Side-chain swaps in a minibinder for the copper chaperone PCu(A)C

Target, PCu(A)C from a Rhodocyclaceae bacterium: MYRYANAVMIGLVLSCTARAEVTVSDAWVRASLPQQRATGAFMKIHSDGERLRLVGASTAVAGVSEIHEMRIENDIARMGPVDGVEIAPGATVELRPGGYHVMLMDLHRALDVGTEVSLELVFEGADGELRRVPVTAAVKPLNMRVGGHRQ

Starting binder, a helical design of 93 residues: NEAKKILKKIKKAQGLFFVELQNQFDIKIEKAEKKGDEKKEKKIKKLEKILEKIMKSFEKLINFLEKIKDAKILKKIYKIFKKLFGKYFFKYE

Structure prediction before any mutation:
């Protein structure tokens, strides 16, 4: 009994320590059609007290991952890669379809609703050091409006 | 080898195009749902069907292009795609 509880507590502490400077929540990936070779990943990123910059992402399900921004100005949509996303100390930044997002390209397989995708985010701290944060993202339906926009 | 590289560029362009459309649909759906607009909901369903048809047509085209092994033909096709879709998803390339 105590042996299994200790292992779980050690694992949880290590995970919490890895997220002490940054917290990623509400992570999801848009499900893909069988022949679709790209999709988006979306989430909320909070920095506790340090200025951070999201500079990269990777995942085993995609050959290429990039940070993109979509802007709509005067009804014209523009989307493309950016070098990074700034997260001010104490701030929460939302990666969303109409803003910054993680683009997953060269998908190796279709991504099915009800499954999960493991991502690794790369942050650059104020000291210039890179920090890697694991994220588990739920695969969500193409149509976000069903069942309160999450299914 | 050269033909495979050109096809990879075509597939990348198609992928970026679909994600941009999906993002725009998500924004339009959110706006319509906040307003409770029944006419807008019907329009959104129409647009979803059109998007599905576009994705199906691109899938068929990609399958056809995978059978082409002539780099010169694929280069011409890529230039046509770039011209037709460059305004929407090649601006940051």
């Amino acid at each position: 009994m105590y042996r299994y509880a200790n292992a779980v507590m050690i694992g949880l502490v290590l995970s919490c320590t890895a997220r002490a400077e940054v917290t990623v929540s509400d992570a999801w990936v848009r499900a893909s059609l069988p022949q679709q070779r790209a999709t988006g990943a979306f989430m909320k990123i909070h920095s506790d007290g340090e200025r951070l910059r999201l500079v990269g992402a990777s995942t085993a399900v995609a050959g290429v991952s990039e940070i993109h921004e979509m802007r709509i100005e005067n009804d014209i949509a523009r989307m493309g890669p950016v070098d990074g996303v700034e997260i001010a100390p104490g701030a929460t930044v939302e990666l969303r379809p109409g803003g910054y997002h993680v683009m997953l390209m060269d998908l190796h397989r279709a991504l099915d609703v009800g499954t999960e995708v493991s991502l690794e985010l790369v942050f650059e701290g104020a000291d210039g050091e890179l920090r890697r944060v694991p994220v588990t993202a739920a695969v969500k339906p193409l149509n976000m409006r069903v069942g309160g926009h999450r299914q | 080898n050269e033909a495979k590289k050109i096809l990879k560029k075509i597939k990348k362009a198609q992928g970026l195009f679909f994600v941009e459309l999906q993002n725009q649909f998500d924004i339009k759906i959110e706006k319509a749902e906040k307003k409770g607009d029944e006419k807008k909901e019907k329009k959104i369903k129409k647009l979803e069907k059109i998007l599905e048809k576009i994705m199906k047509s691109f899938e068929k085209l990609i399958n056809f292009l995978e059978k082409i092994k002539d780099a010169k033909i694929l280069k011409k096709i890529y230039k046509i795609f770039k011209k037709l879709f460059g305004k929407y998803f090649f601006k940051y390339e």

The site combined a largely nonpolar patch on the target's strands, including M70, I72, M79 and M103, with a loop running from L33 to R37 and the positive side chains of R30 and R145. The binder laid its first helix across the patch, touched the loop with its second helix, and reached target M79 with its third. All structures and binding outcomes described here were computed rather than measured.

Each step made a few swaps in the current lead, meaning the best design up to that point. Swaps always refer to binder residues.

The first step was V19Y/E59L, and by the model's reckoning it gave a far weaker binder than the start. In the first helix, V19 had rested on target A38, T39 and M103. Tyrosine left A38 and reached toward target M79 and H101, hydrogen bonding to the histidine, while L59 in the second helix added contact with target L33. The extra contacts did not explain the loss, though the ring may have been too bulky for valine's place.

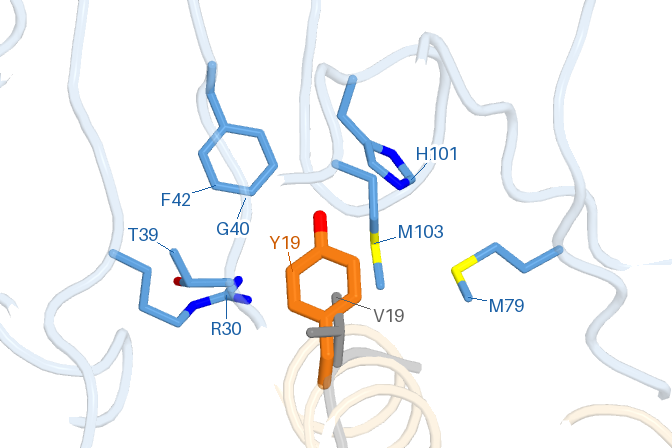
V19Y near target T39, M79, H101 and M103, with the old side chain gray, the new one orange and target residues blue. Only one of the repeated predictions is pictured each time, with dashes for its possible hydrogen bonds; only those that persist from model to model count as bonds in the text.

Next to the starting design, the I27V/E59D variant was predicted to bind better, and it became the current lead. In the first helix, the smaller V27 kept target I72 but let go of M70 and G98. Where E59 had simply leaned on target Q35, aspartate also hydrogen bonded to its backbone and touched target L33. The shorter acid may have suited this loop, although either swap could have supplied the gain.

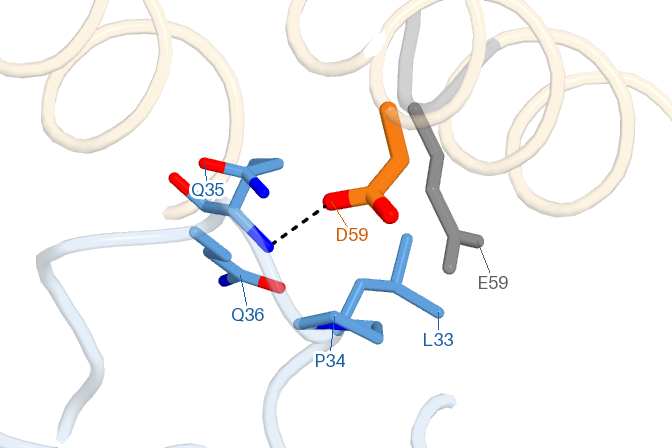
E59D beside target L33 to Q36, with the old binder laid onto the new pose.

According to the structural model, N23Q/E48Y/F90D increased binding, and all three swaps were carried forward. N23, in the first helix, had hydrogen bonded to target R30 and the P97 backbone. Glutamine, one carbon longer, bonded instead to target H101 and the G98 backbone and reached F42. In the second helix, Y48 gave up a salt bridge with target R145 for a hydrogen bond to R30 and contact with V146. Position 90, in the third helix, made no lasting contact either way, so the other swaps seemed the likelier contributors.

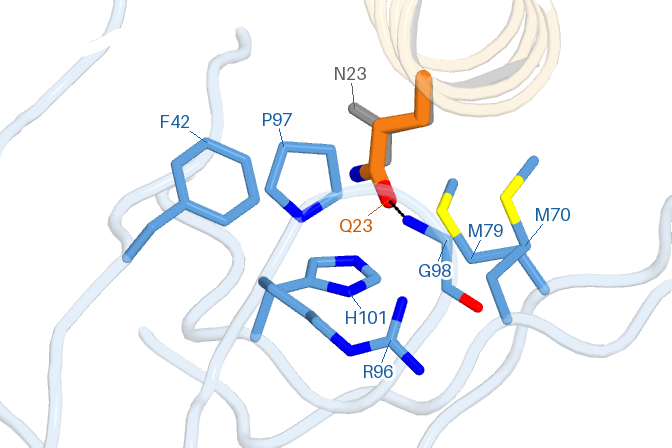
N23Q among target F42, M70, P97, G98 and H101.

Applied to this new lead, K11R/L16N/E30N yielded a far looser predicted binder. All three lay in the first helix. R11 lost lysine's hydrogen bond to target Q35 and remained near the like charge of target R37. Position 16 moved from target M105 to M79, position 30 lost its faint touch on target R145, and the binder shifted. A polar asparagine may have been a poor partner for methionines.

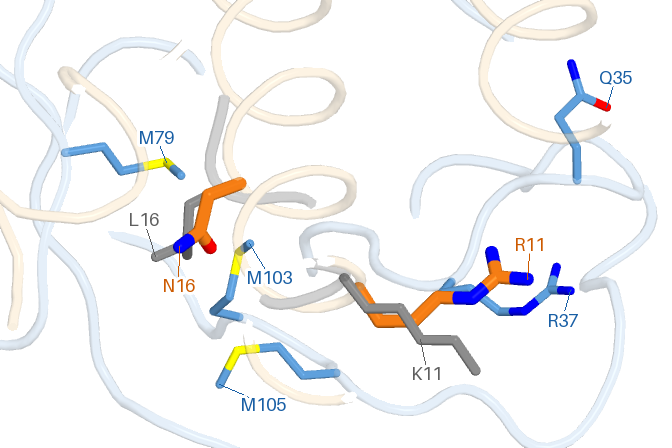
K11R/L16N near target Q35, R37, M79 and M105, with the old binder laid onto the new pose.

Computationally, the binder carrying L16E/V19L/E30R bound less well than the current lead. Position 16 left target M105 and set a charge against nonpolar M103, while L19 exchanged target A38 for G40. The new arginine bonded to the backbone of target P97 but sat close to target R96. Either awkwardly placed charge, or the larger leucine, could have been responsible.

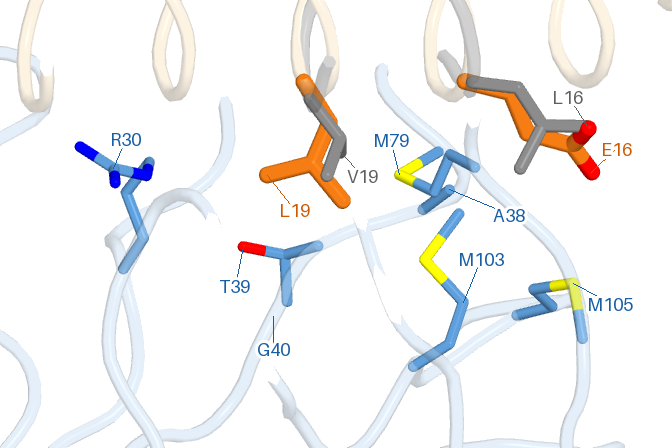
V19L/L16E near target A38, G40, M103 and M105.

The E52K/F58L variant was, by the model's reckoning, about as good as the current lead, which stayed in place. In the second helix, K52 traded glutamate's hydrogen bond to target N143 for contact with L142, and position 58 had no steady contact before or after. Binder Y48 also lost its bond to target R30, while D59 gained one to the target Q36 backbone. The lost bonds seemed dispensable, or at least replaceable.

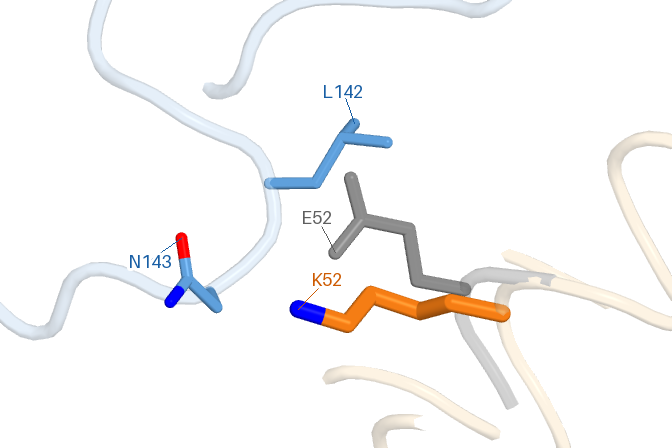
E52K beside target L142 and N143.

Compared with the current lead, K45V/D59M was predicted to bind worse. K45, in the second helix, had lain against target V146, which valine only grazed. Methionine at 59 touched target Q35 and Q36 but gave up L33 and the hydrogen bond to the Q35 backbone. That loop plausibly preferred a short polar partner.

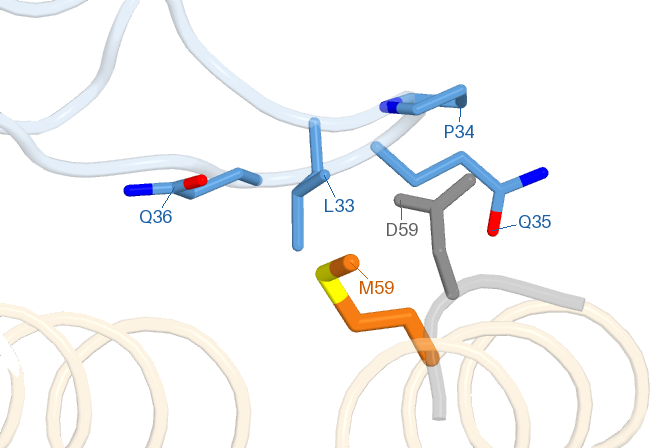
D59M beside target L33, Q35 and Q36.

In the structural model, V19A/Q24M/E33D decreased binding. Along the first helix, alanine at 19 no longer reached target T39, methionine at 24 kept target A77 but lost M70, and D33 preserved the salt bridge with target R145. The binder also shifted, and its K11 came away from target Q35. Thinner packing on the strands was a possible cause.

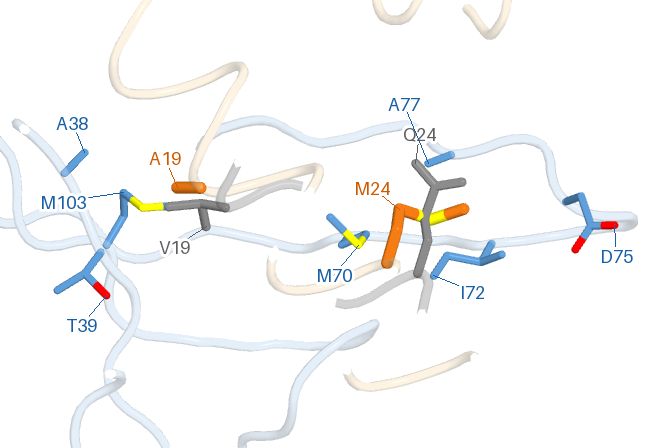
V19A/Q24M near target A38, T39, M70, A77 and M103.

K45D/N63L yielded a binder predicted to be roughly equivalent to the current lead, and it was not kept. D45 replaced contact with target V146 by a salt bridge to R145. Further along the second helix, L63 stayed on target Q35 but could not make asparagine's hydrogen bond. The gain and loss may have cancelled, or neither may have mattered much.

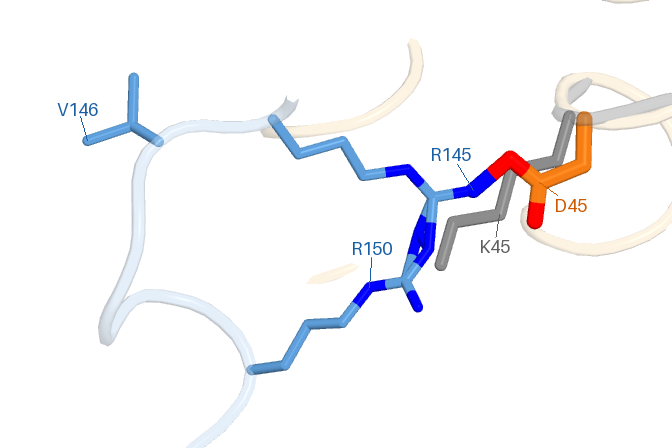
K45D near target R145, V146 and R150.

The binder carrying L16I/D26W/E66H compared unfavorably with the current lead in the computation. D26, in the first helix, had formed a salt bridge with target R30 and touched P97. Tryptophan lost both and lay against target N143 and R145. I16 added target M103, and H66 in the second helix turned a faint touch on target Q35 into a hydrogen bond, so the missing charge pair was the likeliest cost.

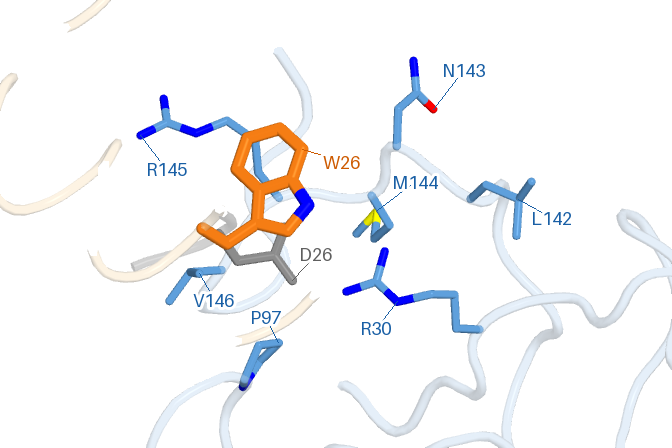
D26W among target R30, P97, N143 and R145.

By the model's estimate, E20A/D26N/K91R made a weaker binder than the current lead. N26 kept aspartate's shape but offered target R30 only a neutral hydrogen bond, again suggesting that charge mattered. However, A20 in the first helix also lost most of glutamate's contact with target A77 and M79, R91 in the third lost lysine's bond to the M79 backbone, and the binder moved.

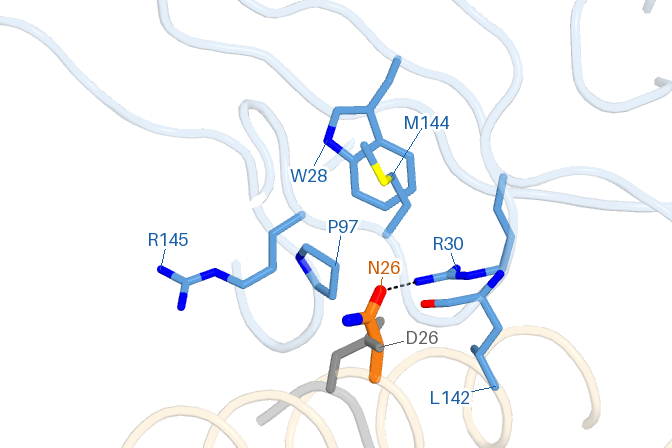
D26N near target R30, P97 and R145.

Next to the current lead, the Q23D/K91W variant was expected to bind far worse. Aspartate kept the bond to the target G98 backbone and gained a salt bridge with R30, but no longer reached F42 or H101. W91 lost the bond to target M79 and found no steady partner. A new salt bridge apparently could not stand in for glutamine's reach, though the two swaps were not separated.

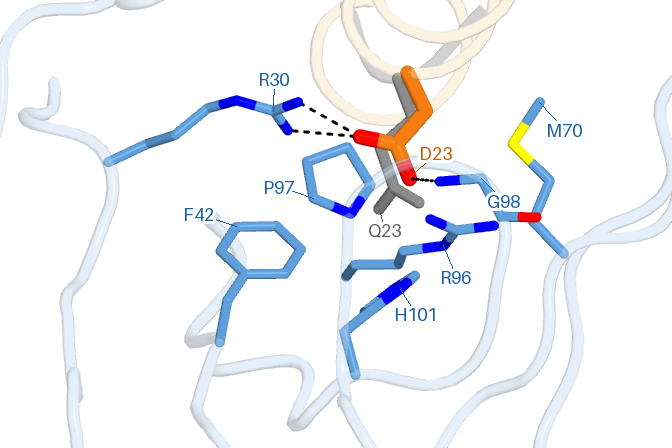
Q23D among target R30, F42, G98 and H101.

According to the model, D26Y/Y92W reduced binding. Tyrosine at 26 lay against target W28, P97 and M144 at the price of the R30 salt bridge. In the third helix, Y92 had rested on target H68, whereas tryptophan merely brushed M79. As with the earlier swaps at 26, losing the acid offered a consistent explanation.

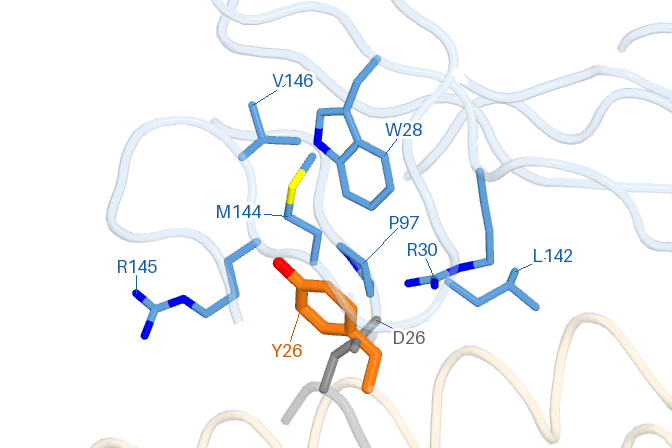
D26Y near target W28, R30, P97 and M144.

V19Y/M55N, applied to the current lead, yielded a far looser binder in the prediction. N55 in the second helix still touched target L33, as methionine had. Y19 left target A38 and spread onto F42 and H101, while binder Q23 lost its packing against those same residues. The ring appeared to crowd its neighbor, which strengthened the suspicion that tyrosine was too large here.

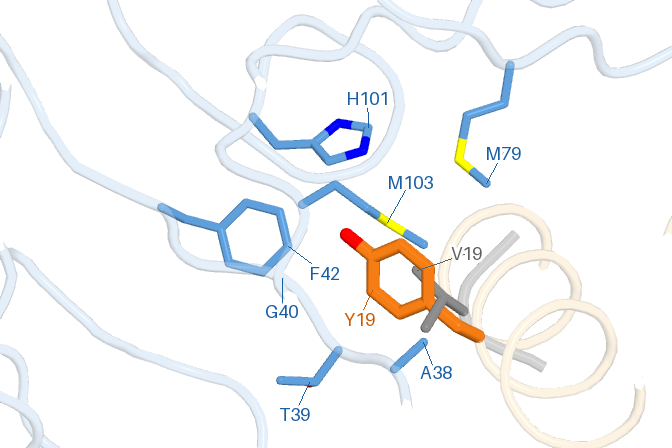
V19Y among target A38, F42, M79, H101 and M103.

Computationally, E20S/D59N/K91E bound less favorably than the current lead. S20 only skimmed target A77 and M79, where glutamate had packed, and E91 could not donate lysine's hydrogen bond to the M79 backbone. N59 bonded to the backbone of target P34 instead of Q35 and lost aspartate's packing on the loop. Any of these lighter contacts might have contributed.

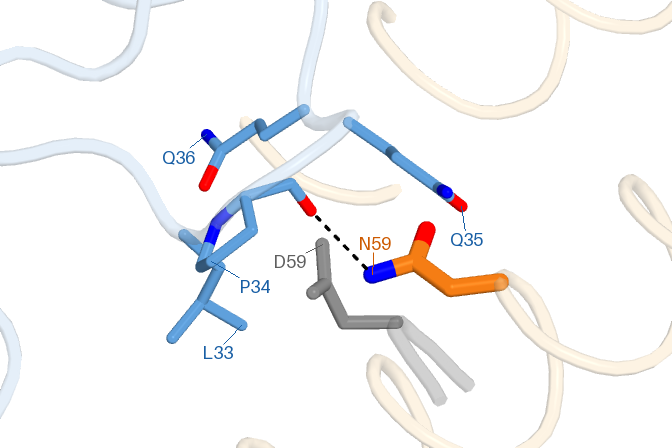
D59N beside target L33, P34 and Q35.

By the model's reckoning, K11Q/E30Y/K91W was about as good as the current lead and did not replace it. Q11 kept the bond to target Q35 without a like charge beside R37, and position 30 went from grazing target R145 to resting on V146. This time W91 settled on target A77, R78 and M79, bonding to the A77 backbone. Lost packing at binder V19, E20 and Q23 may have offset these gains. The tolerance of W91 here pointed toward Q23D as the trouble in their earlier pairing.

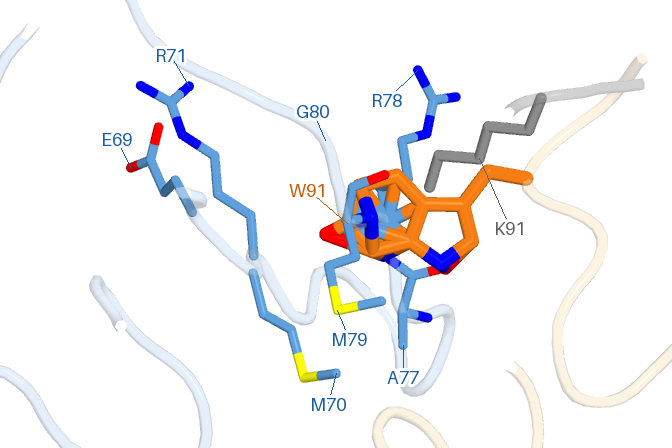
K91W near target A77, R78 and M79, with the old binder laid onto the new pose.

Set against the current lead, Q22D/Q23Y/K91D was predicted to bind far worse. In the first helix, D22 turned a simple contact with target R30 into a salt bridge and bonded to Q36. Y23, however, lay on target M70 and M79 without glutamine's bonds to G98 and H101, and D91 came off the M79 backbone. The binder shifted, perhaps because the ring could not fit where glutamine had.

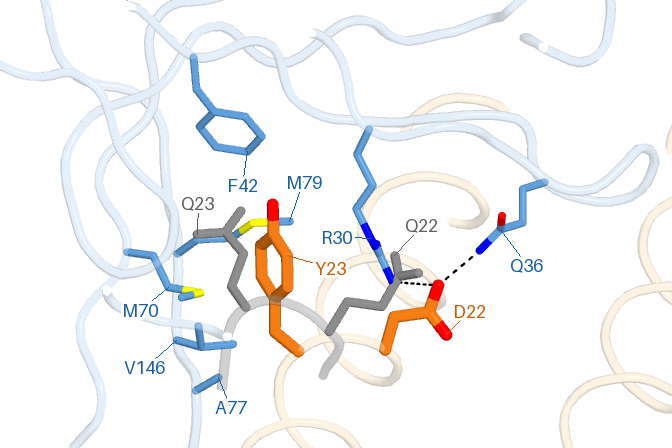
Q23Y/Q22D near target R30, Q36, M70 and M79.

In the structural model, Q23L/E66T decreased binding. Leucine preserved glutamine's packing on target F42, M70, P97 and H101 but made none of its hydrogen bonds, and the binder shifted. T66 lost only a faint touch on target Q35. The result suggested that position 23 needed its polar tip as well as the packing.

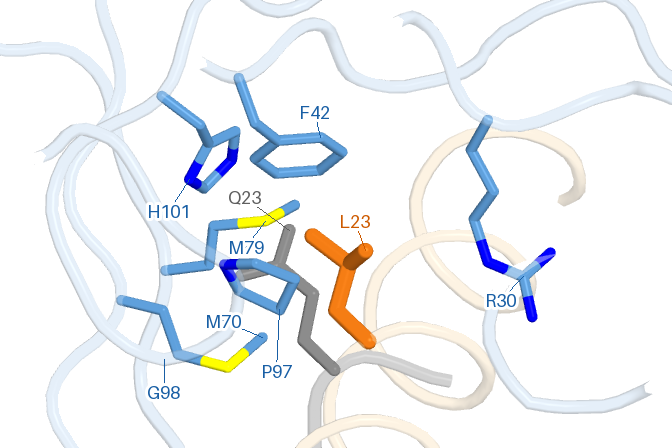
Q23L among target F42, M70, P97, G98 and H101.

The best design was therefore the lead from the third step, carrying N23Q/I27V/E48Y/E59D/F90D. It was predicted to bind far better than the start, with a confidently modelled interface.

Final binder: NEAKKILKKIKKAQGLFFVELQQQFDVKIEKAEKKGDEKKEKKIKKLYKILEKIMKSFDKLINFLEKIKDAKILKKIYKIFKKLFGKYFDKYE

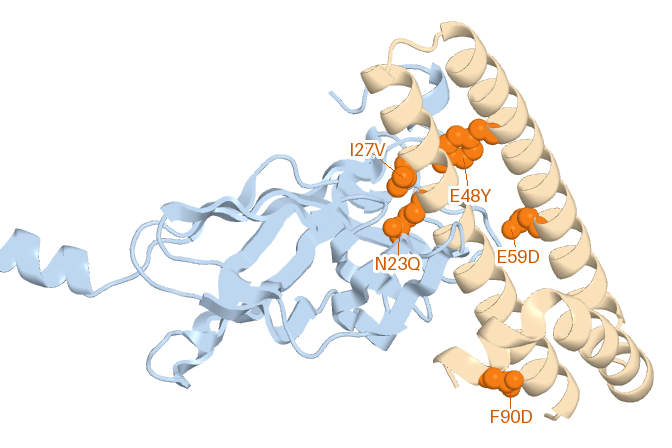
The final complex, with the target pale blue, the binder pale orange and side chains that differ from the start as orange spheres.

Because swaps always came in groups, the lessons for single positions remained inferences. The predictions favored an interface carried by binder positions 19, 23 and 26 in the first helix. At 19 they favored valine against target A38, T39 and M103, with designs bearing alanine or leucine faring worse and tyrosine far worse. At 23 they favored glutamine, long enough to reach target F42 and able to hydrogen bond to H101 and the G98 backbone. At 26 they favored aspartate paired with target R30.

Around that core, the predictions favored aspartate at 59 against the target Q35 backbone, leucine at 16 on target M105, and a side chain at 20 long enough to cover target A77 and M79. Binder V27 and Y48 arrived with predicted gains but were never tested alone, while positions 45, 52 and 63 tolerated some change. The predictions argued against aromatic rings at 19, 23 or 26, against removing the charge at 26, and against giving up the hydrogen bonds of Q23 for extra packing or a new salt bridge.